The target is calpastatin.

Target sequence: MSDRHDLQRFVSAQETVWQQVIAELRSGHKRTHWMWFVFPQLQGLGHSAMARRYAISGLDEATAYLEHELLGSRLKTCCEIVNSLEGASVAQVFGHPDDLKFHSSMTLFAHVAGEQSPYQAALIKYFNGQEDAQTLRLLKQ

Starting minibinder: MIELDKEDKKDLEEMEENFKSLGQSVIILFQVPRKEENAEELLKSGLEEISESLTEEQKKYFDKFKNRINKRIDQ

This is the structural model for those sequences.
């Protein structure tokens, strides 16, 4: 199976901004606009053309994303950087509404990767272990 | 996809100078959707989302740029 979900859209989007994303996350403060394609969320949460283009269609695509050699490792790296930050809330790191996008993204990928994943660790650290209710509702549809 | 002209580049420099990282966010929007089939729709969408994230002072300046770009796209 080559790329039935068009995961290449994420690879292409990240290509020119990856070092900037890493630098901003390590600094503890997101400063530029890349959330759509770095911490993607389940479709149905965002309604803009950007949000729809980079929305994850369901658990099959989320699984393929994590199994993708580049995208899976990049998401893990970004999440681990965020989990390593001290003294900052998710709102301080991402601002609004990107803090909500982080919550929904980590909920989605924790569902796929399980309780020992960095995505579950992010939910524990930043959201008191609570999953994003909007994401859970859409997953039940 | 439309290109940044000299006036646009001047505006981006002023945005970056006066409003931390805003010029850089715009540059990302011209780079990322450039390869997409619906690149101009994505560009309009991204500019709108940036505007929604801004303070009223930032919006006053940014929306002039956004509207000029949107008008150029709609031509």
């Amino acid at each position: 199976m080559s790329d039935r979900h068009d995961l290449q859209r994420f690879v292409s989007a990240q290509e020119t901004v990856w070092q900037q994303v890493i630098a901003e996350l390590r600094s503890g403060h997101k400063r530029t606009h890349w959330m759509w394609f770095v911490f993607p969320q389940l479709q149905g949460l965002g309604h803009s053309a950007m949000a729809r283009r980079y929305a994850i269609s369901g658990l099959d695509e989320a699984t393929a994303y994590l199994e993708h050699e580049l995208l899976g490792s990049r998401l893990k790296t970004c999440c681990e950087i965020v989990n390593s930050l001290e003294g900052a809330s998710v709102a301080q790191v991402f601002g609004h509404p990107d803090d909500l996008k982080f919550h929904s993204s980590m909920t989605l990928f924790a569902h796929v990767a399980g309780e020992q994943s960095p995505y579950q660790a992010a939910l524990i650290k930043y959201f008191n272990g609570q999953e994003d209710a909007q994401t859970l509702r859409l997953l039940k549809q | 996809m439309i290109e940044l002209d000299k006036e646009d580049k001047k505006d981006l420099e002023e945005m970056e100078e006066n409003f931390k990282s805003l010029g850089q966010s715009v540059i990302i929007l011209f780079q990322v959707p450039r390869k997409e089939e619906n690149a101009e729709e994505l560009l309009k969408s991204g500019l709108e989302e940036i505007s929604e994230s801004l303070t009223e002072e930032q919006k006053k300046y940014f929306d002039k740029f956004k509207n000029r770009i949107n008008k150029r796209i709609d031509q």

All structures and binding effects described here were computed, and none was measured.

## Step 1

The starting design, as the first parent, received p.Gln24His/p.Leu29Phe/p.Gly46Met/p.Glu49Ile. In binder helix 2, Gln24 had rested against the target's Thr32, and Leu29 against its Trp36. In helix 3, Gly46 had grazed target Trp36 and Met50, while Glu49 had hydrogen-bonded to Trp36 and Ser48 and formed a salt bridge with Lys101.

The combination was predicted to impair binding severely, and no reliable complex emerged. Isoleucine cannot make glutamate's polar bonds, and methionine may have crowded the interface, but neither effect was isolated.

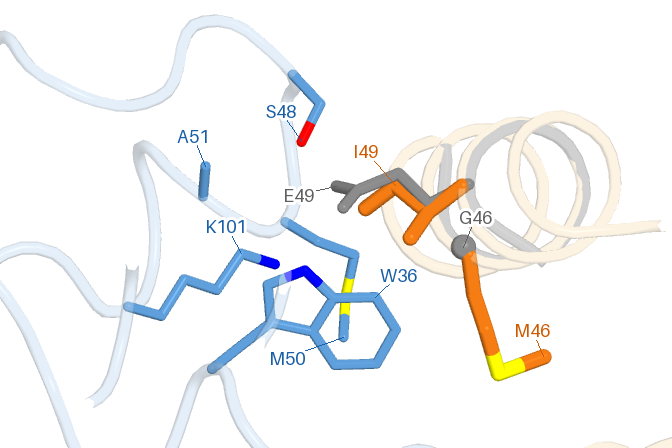
Replacements p.Glu49Ile/p.Gly46Met laid onto the parent's pose near target Trp36, Ser48 and Lys101, with old side chains gray, new ones orange and target residues blue. Each close-up shows one of several predicted models, with close polar atoms joined by dashes; only those that persist from model to model count as bonds in the text.

## Step 2

Next came p.Leu42Phe/p.Gly46Ala/p.Ser53Thr, all in binder helix 3. Leu42 had nestled against the target's Ala49, Met50 and Arg53, Gly46 had lain near its Trp36, and Ser53 had hydrogen-bonded to its His33.

This variant was a far poorer predicted binder and could not be placed with confidence. Every replacement added bulk, suggesting that this face had little room somewhere along its length.

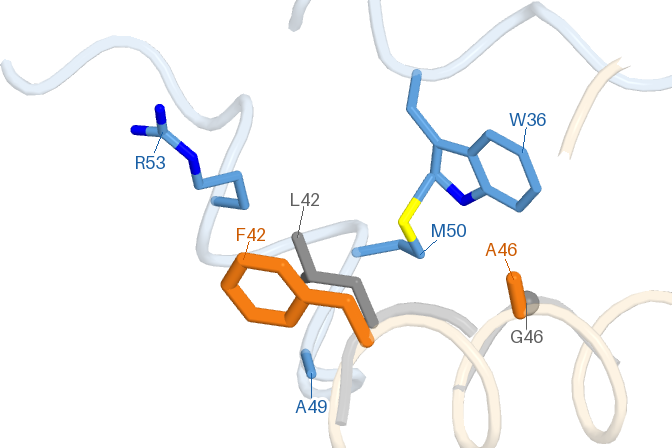
Replacements p.Leu42Phe/p.Gly46Ala with target Trp36, Ala49, Met50 and Arg53.

## Step 3

In p.Leu29Asp/p.Leu42Gly/p.Ser45Ala/p.Gly46Arg, both packing leucines and the glycine changed along with binder Ser45. That serine had hydrogen-bonded to target Ser48 and to the backbone of Ala49 and Met50, while fitting against those last two residues.

The design underperformed badly in silico, leaving its pose uncertain. Losing nonpolar surface and a hydroxyl while placing charges beside the target's Trp36 probably contributed.

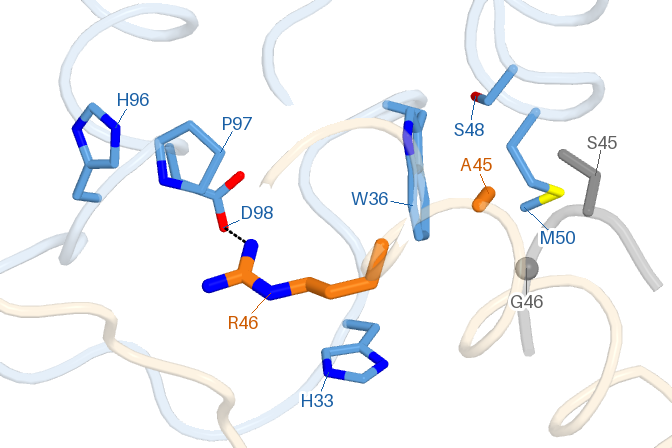
Replacements p.Ser45Ala/p.Gly46Arg with target residues including Trp36, Ser48 and Met50.

## Step 4

The single replacement p.Ser45Trp changed the binder serine that had bonded to the target's Ser48–Met50 stretch.

It was predicted to impair binding greatly, with no dependable pose. A large indole probably could not fit where a small hydroxyl had approached the target backbone.

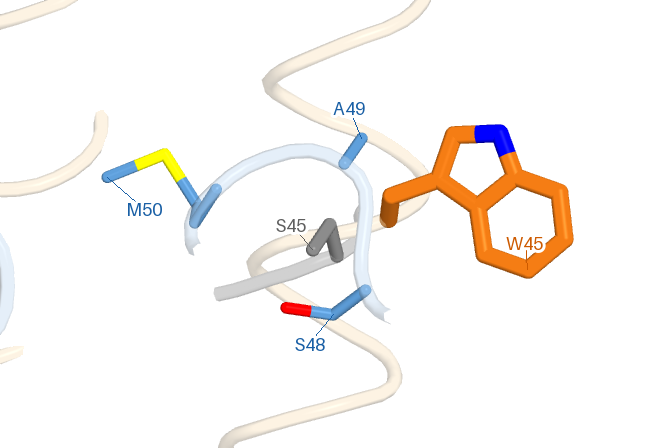
Replacement p.Ser45Trp with target Ser48, Ala49 and Met50.

## Step 5

With p.Ser45Glu, the same serine, bonded at the beginning of the target's Ala49 helix, became acidic.

The result was a much poorer predicted binder, again without a trustworthy complex. Glutamate can accept hydrogen bonds, so its failure alongside tryptophan suggested that short reach mattered here as well as polarity.

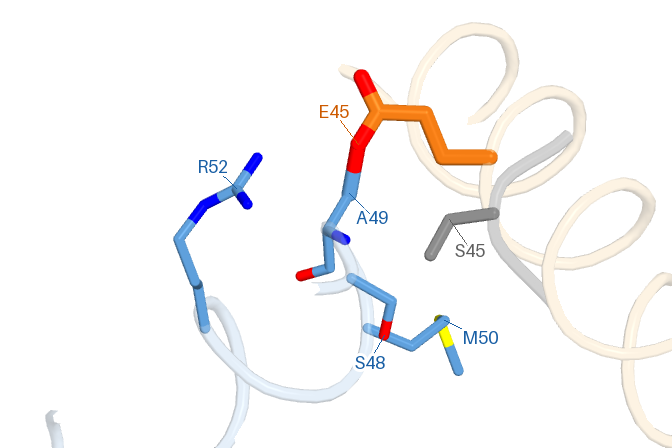
Replacement p.Ser45Glu with target Ser48, Ala49, Met50 and Arg52.

## Step 6

In binder helix 2, p.Ile28Thr replaced a side chain that had leaned on the target's Val17.

The variant underperformed the parent in silico. Thr28 still reached Val17, but a smaller, partly polar residue presumably covered that hydrophobic neighbor less well.

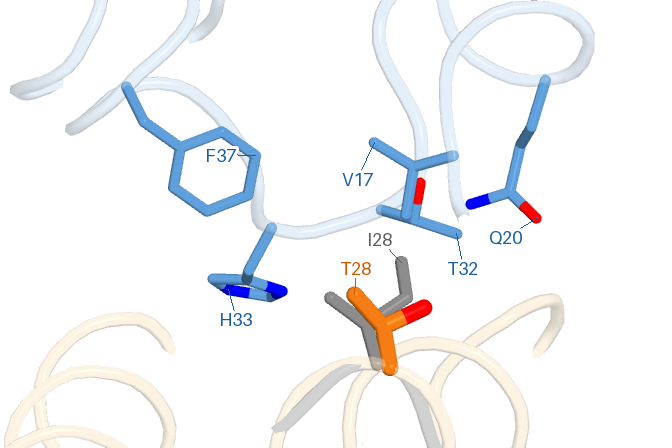
Replacement p.Ile28Thr with target residues including Val17, Thr32 and Phe37.

## Step 7

This step combined p.Ser25Gly/p.Lys35Arg/p.Glu36Asp/p.Glu41Gln. Binder Ser25 had hydrogen-bonded to target His33, including its backbone. Lys35, the loop residue Glu36, and Glu41 had formed salt bridges with the target's Glu15, Arg53 and Arg52, respectively.

Together they were predicted to impair binding. Asp36 kept its salt bridge, but Gly25, Arg35 and Gln41 made only glancing contacts. The bond from binder Ser53 to target His33 also vanished, so the cost probably reflected several lost polar interactions.

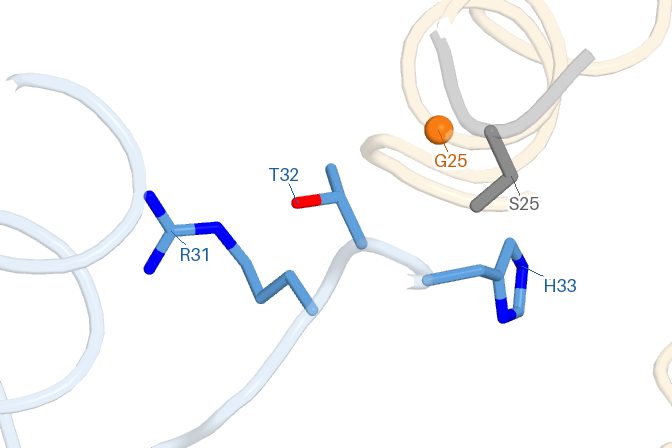
Replacement p.Ser25Gly with target Arg31, Thr32 and His33.

## Step 8

The set p.Ser25Leu/p.Glu36Ala/p.Glu41Gly/p.Glu49Lys changed the binder serine at target His33 and the glutamates that had paired with target Arg53, Arg52 and Lys101.

In silico it underperformed by a wide margin, and no convincing pose was found. Removing acids from a site with several basic residues, and putting lysine near target Lys101, offered a plausible explanation.

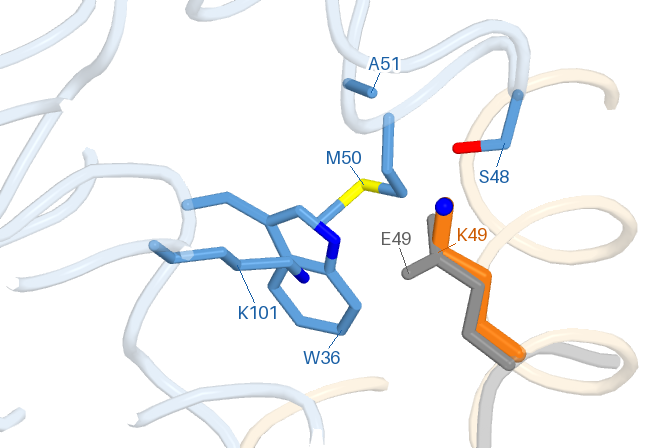
Replacement p.Glu49Lys laid onto the parent's pose near target Trp36, Ser48 and Lys101.

## Step 9

On its own, p.Leu29Ala shortened the helix 2 residue that had lain against the target's Trp36.

This was a better predicted binder and became the parent. Ala29 made no consistent target contact, so the contacts did not explain the gain. The leucine was apparently dispensable in this background.

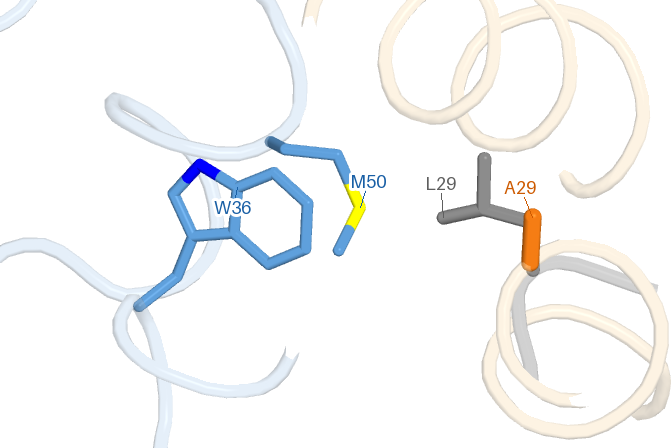
Replacement p.Leu29Ala with target Trp36 and Met50.

## Step 10

The Ala29 parent received p.Gln24Leu/p.Ile28Ser/p.Ser45Glu. Its Gln24 had brushed target Gln20 and Thr32, Ile28 had covered target Val17, and Ser45 had bonded to the target backbone at Ala49 and Met50.

The trio was predicted to impair binding sharply and yielded no reliable pose. Glu45 had already been damaging alone, and Ser28 probably surrendered more packing than threonine had.

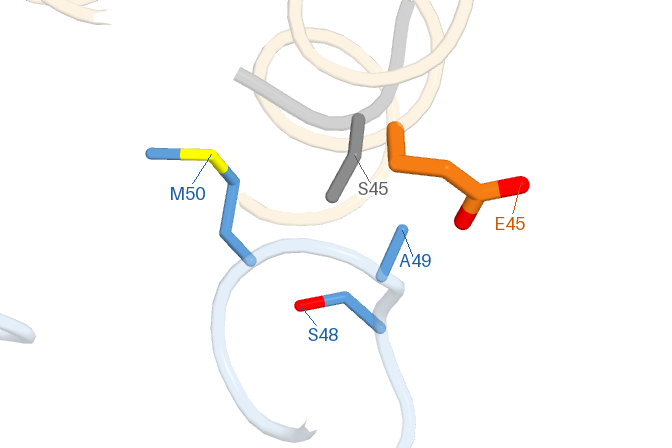
Replacement p.Ser45Glu with target Ser48, Ala49 and Met50.

## Step 11

Replacement p.Gln31Asn trimmed a binder helix 2 amide that had only skimmed the target's Thr16.

Predicted binding was essentially unchanged, and the parent was retained. Asn31 had no persistent contact, suggesting that this peripheral touch contributed little.

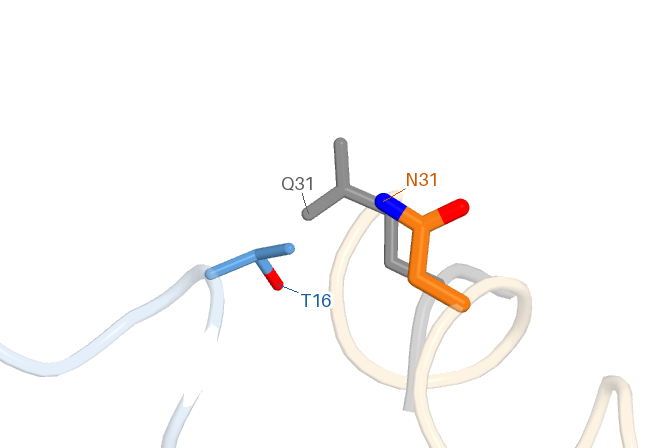
Replacement p.Gln31Asn with target Thr16.

## Step 12

The next variant carried p.Ser25Arg/p.Glu36Phe/p.Glu41Tyr/p.Ile50Thr. Binder Ser25 and Ile50 had both contacted target His33, while the glutamates had paired with target Arg53 and Arg52.

It was a far poorer predicted binder, with an unresolved pose. Aromatic rings could not replace the salt bridges, and arginine may have been too large beside the target's His33, though the causes could not be separated.

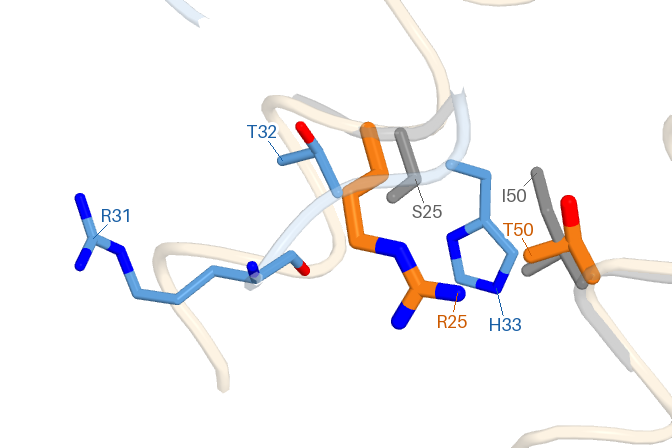
Replacements p.Ser25Arg/p.Ile50Thr laid onto the parent's pose near target Arg31, Thr32 and His33.

## Step 13

In binder helix 3, p.Glu49Asp shortened the acid that had engaged target Trp36, Ser48 and Lys101.

Despite preserving charge, it underperformed markedly in silico. Asp49 still bonded to and lay against Trp36, but lost Ser48 and Lys101. In this parent, the shorter side chain apparently could not span those target partners.

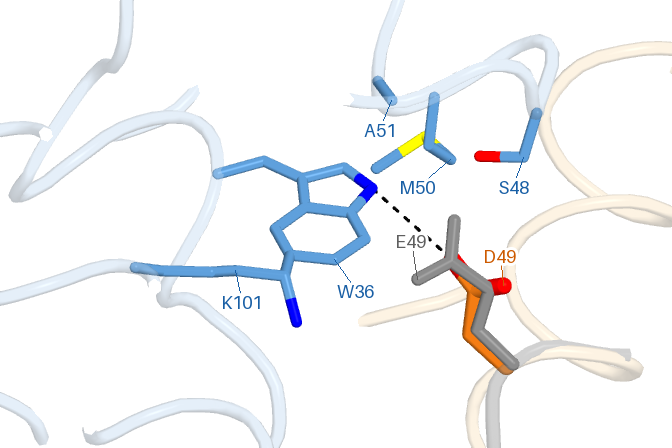
Replacement p.Glu49Asp with target residues including Trp36, Ser48 and Lys101.

## Step 14

Two earlier replacements reappeared in p.Asn18His/p.Gln31Asn/p.Glu49Asp/p.Ser53Gln. Binder Asn18, in helix 1, had made no lasting contact. Gln31 had skimmed target Thr16, Glu49 had engaged target Trp36, Ser48 and Lys101, and Ser53 had bonded to target His33.

The combination was predicted to improve binding, and all four were carried forward. Gln53 kept the His33 bond, added one to target Asp98 and rested on target Pro97. Asp49 now bonded to both Trp36 and Ser48, His18 made no steady contact, and Asn31 grazed Thr16. Binder Ile28 and Ile50 gained packing on target Phe37 and Trp36, respectively, although the salt bridges to target Lys101 and Arg52 were lost.

Glutamine's longer reach may have helped seat helix 3 so that aspartate sufficed, but it was never tested alone.

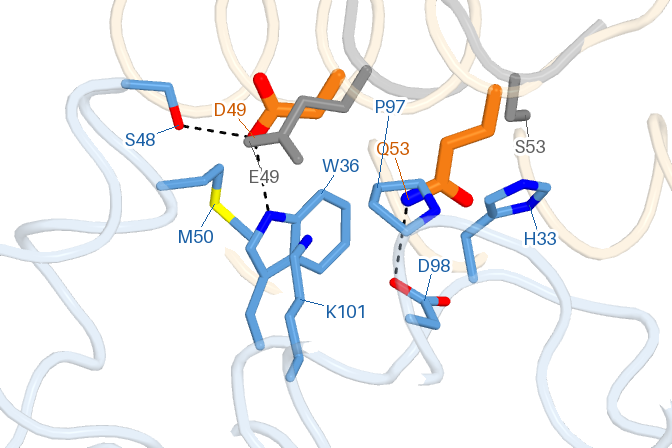
Replacements p.Glu49Asp/p.Ser53Gln with target residues including His33, Trp36, Ser48, Pro97 and Asp98.

## Step 15

This parent received p.Ile2Val/p.Glu13Lys/p.Arg34Ala/p.Gln53Arg. Of these binder residues, only Gln53 had steadily contacted the target, at His33, Pro97 and Asp98.

The variant underperformed severely in silico and adopted a different pose. Arg53 lay against target Pro97 and Leu100 without glutamine's hydrogen bonds, Ala34 met target Val17, and Val2 and Lys13 made no steady contact. Losing the link between target His33 and Asp98 may have unseated the binder.

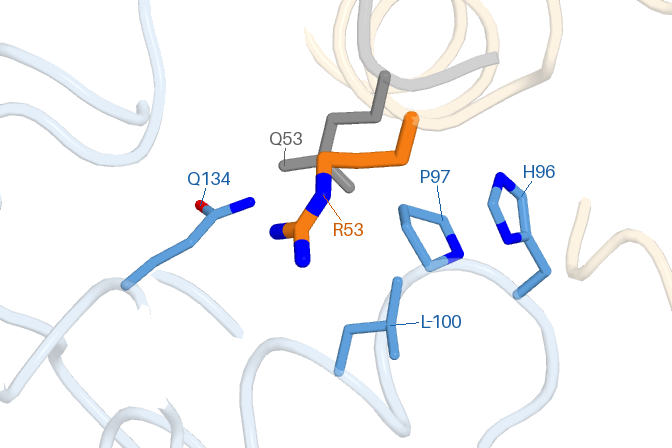
Replacement p.Gln53Arg, with the old binder laid onto the new pose, near target His96, Pro97, Leu100 and Gln134.

## Step 16

In p.Ser25Asn/p.Ile28Thr/p.Leu42Ser/p.Leu54Met, binder Ser25 had bonded to target His33, and the loop residue Leu54 had grazed it. Ile28 had covered target Val17 and Phe37, and Leu42 target Ala49, Met50 and Arg53.

These replacements were predicted to impair binding heavily, leaving no credible pose. Making both hydrophobic anchors smaller and polar probably contributed, consistent with the earlier cost of Thr28 alone.

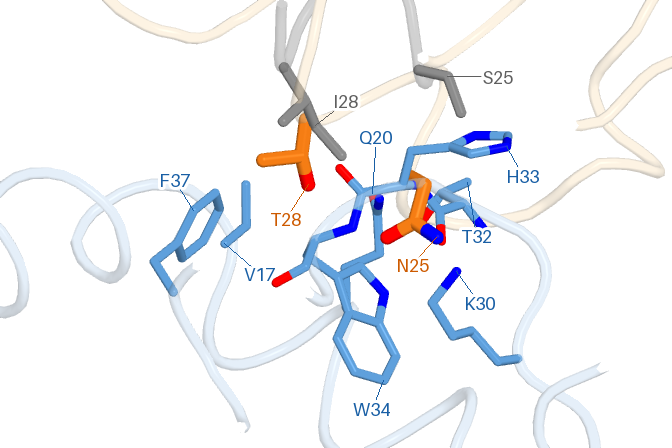
Replacements p.Ile28Thr/p.Ser25Asn laid onto the parent's pose near target Val17, Thr32, His33 and Phe37.

## Step 17

The replacements p.Glu17Lys/p.Ala29Leu/p.Pro33Val changed one binder residue in helix 1 and two in helix 2. None had maintained a target contact.

The design outperformed the parent in silico, and all three were kept. The restored Leu29 packed against target Trp36 and Met50, Val33 brushed Met50, and Lys17 had no steady partner. Binder Ser21 gained a backbone bond to target Arg31, Ile28 exchanged target Phe37 for Thr32, and Val32 lost target Tyr54.

Removing proline may have regularized helix 2 and positioned leucine more favorably. That would fit the earlier benefit of alanine, but no replacement could be credited individually.

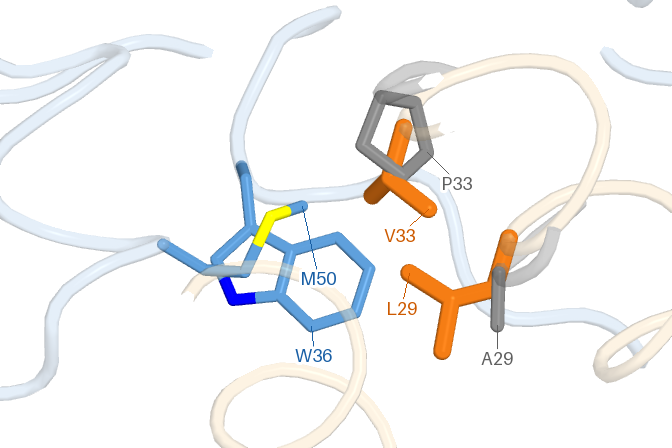
Replacements p.Ala29Leu/p.Pro33Val with target Trp36 and Met50.

## What the predictions favor

The step 17 design was the best overall, a far better predicted binder than the start, with a confidently modelled interface. Its net replacements were p.Glu17Lys/p.Asn18His/p.Gln31Asn/p.Pro33Val/p.Glu49Asp/p.Ser53Gln.

Final sequence: MIELDKEDKKDLEEMEKHFKSLGQSVIILFNVVRKEENAEELLKSGLEDISEQLTEEQKKYFDKFKNRINKRIDQ

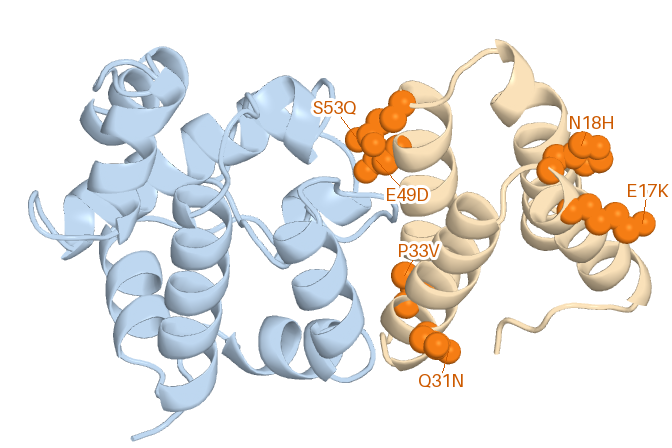
The final complex, with the target pale blue, the binder pale orange and side chains differing from the start as orange spheres.

The predictions favored binder helices 2 and 3 presenting aliphatic side chains at 28, 32, 42 and 50 to the target surface around Val17, Phe37, Met50 and Trp36. Among these, only Ile28 was tested alone. Position 29 accepted alanine or leucine, depending on context.

Small hydroxyls suited binder position 45, beside the target's Ser48–Met50 stretch, and apparently position 25, beside its His33. Position 49 favored an acid facing target Trp36 and Ser48, with aspartate succeeding only in a combination that included Gln53, which linked target His33 and Asp98. Binder Lys35 and Glu36 supplied complementary charges to target Glu15 and Arg53.

The results argued against large residues at binder position 45 and smaller polar ones at 28. Less certainly, because these came only in combinations, they also disfavored enlarging Gly46, replacing Leu42, placing arginine at 53 or stripping away the interface acids.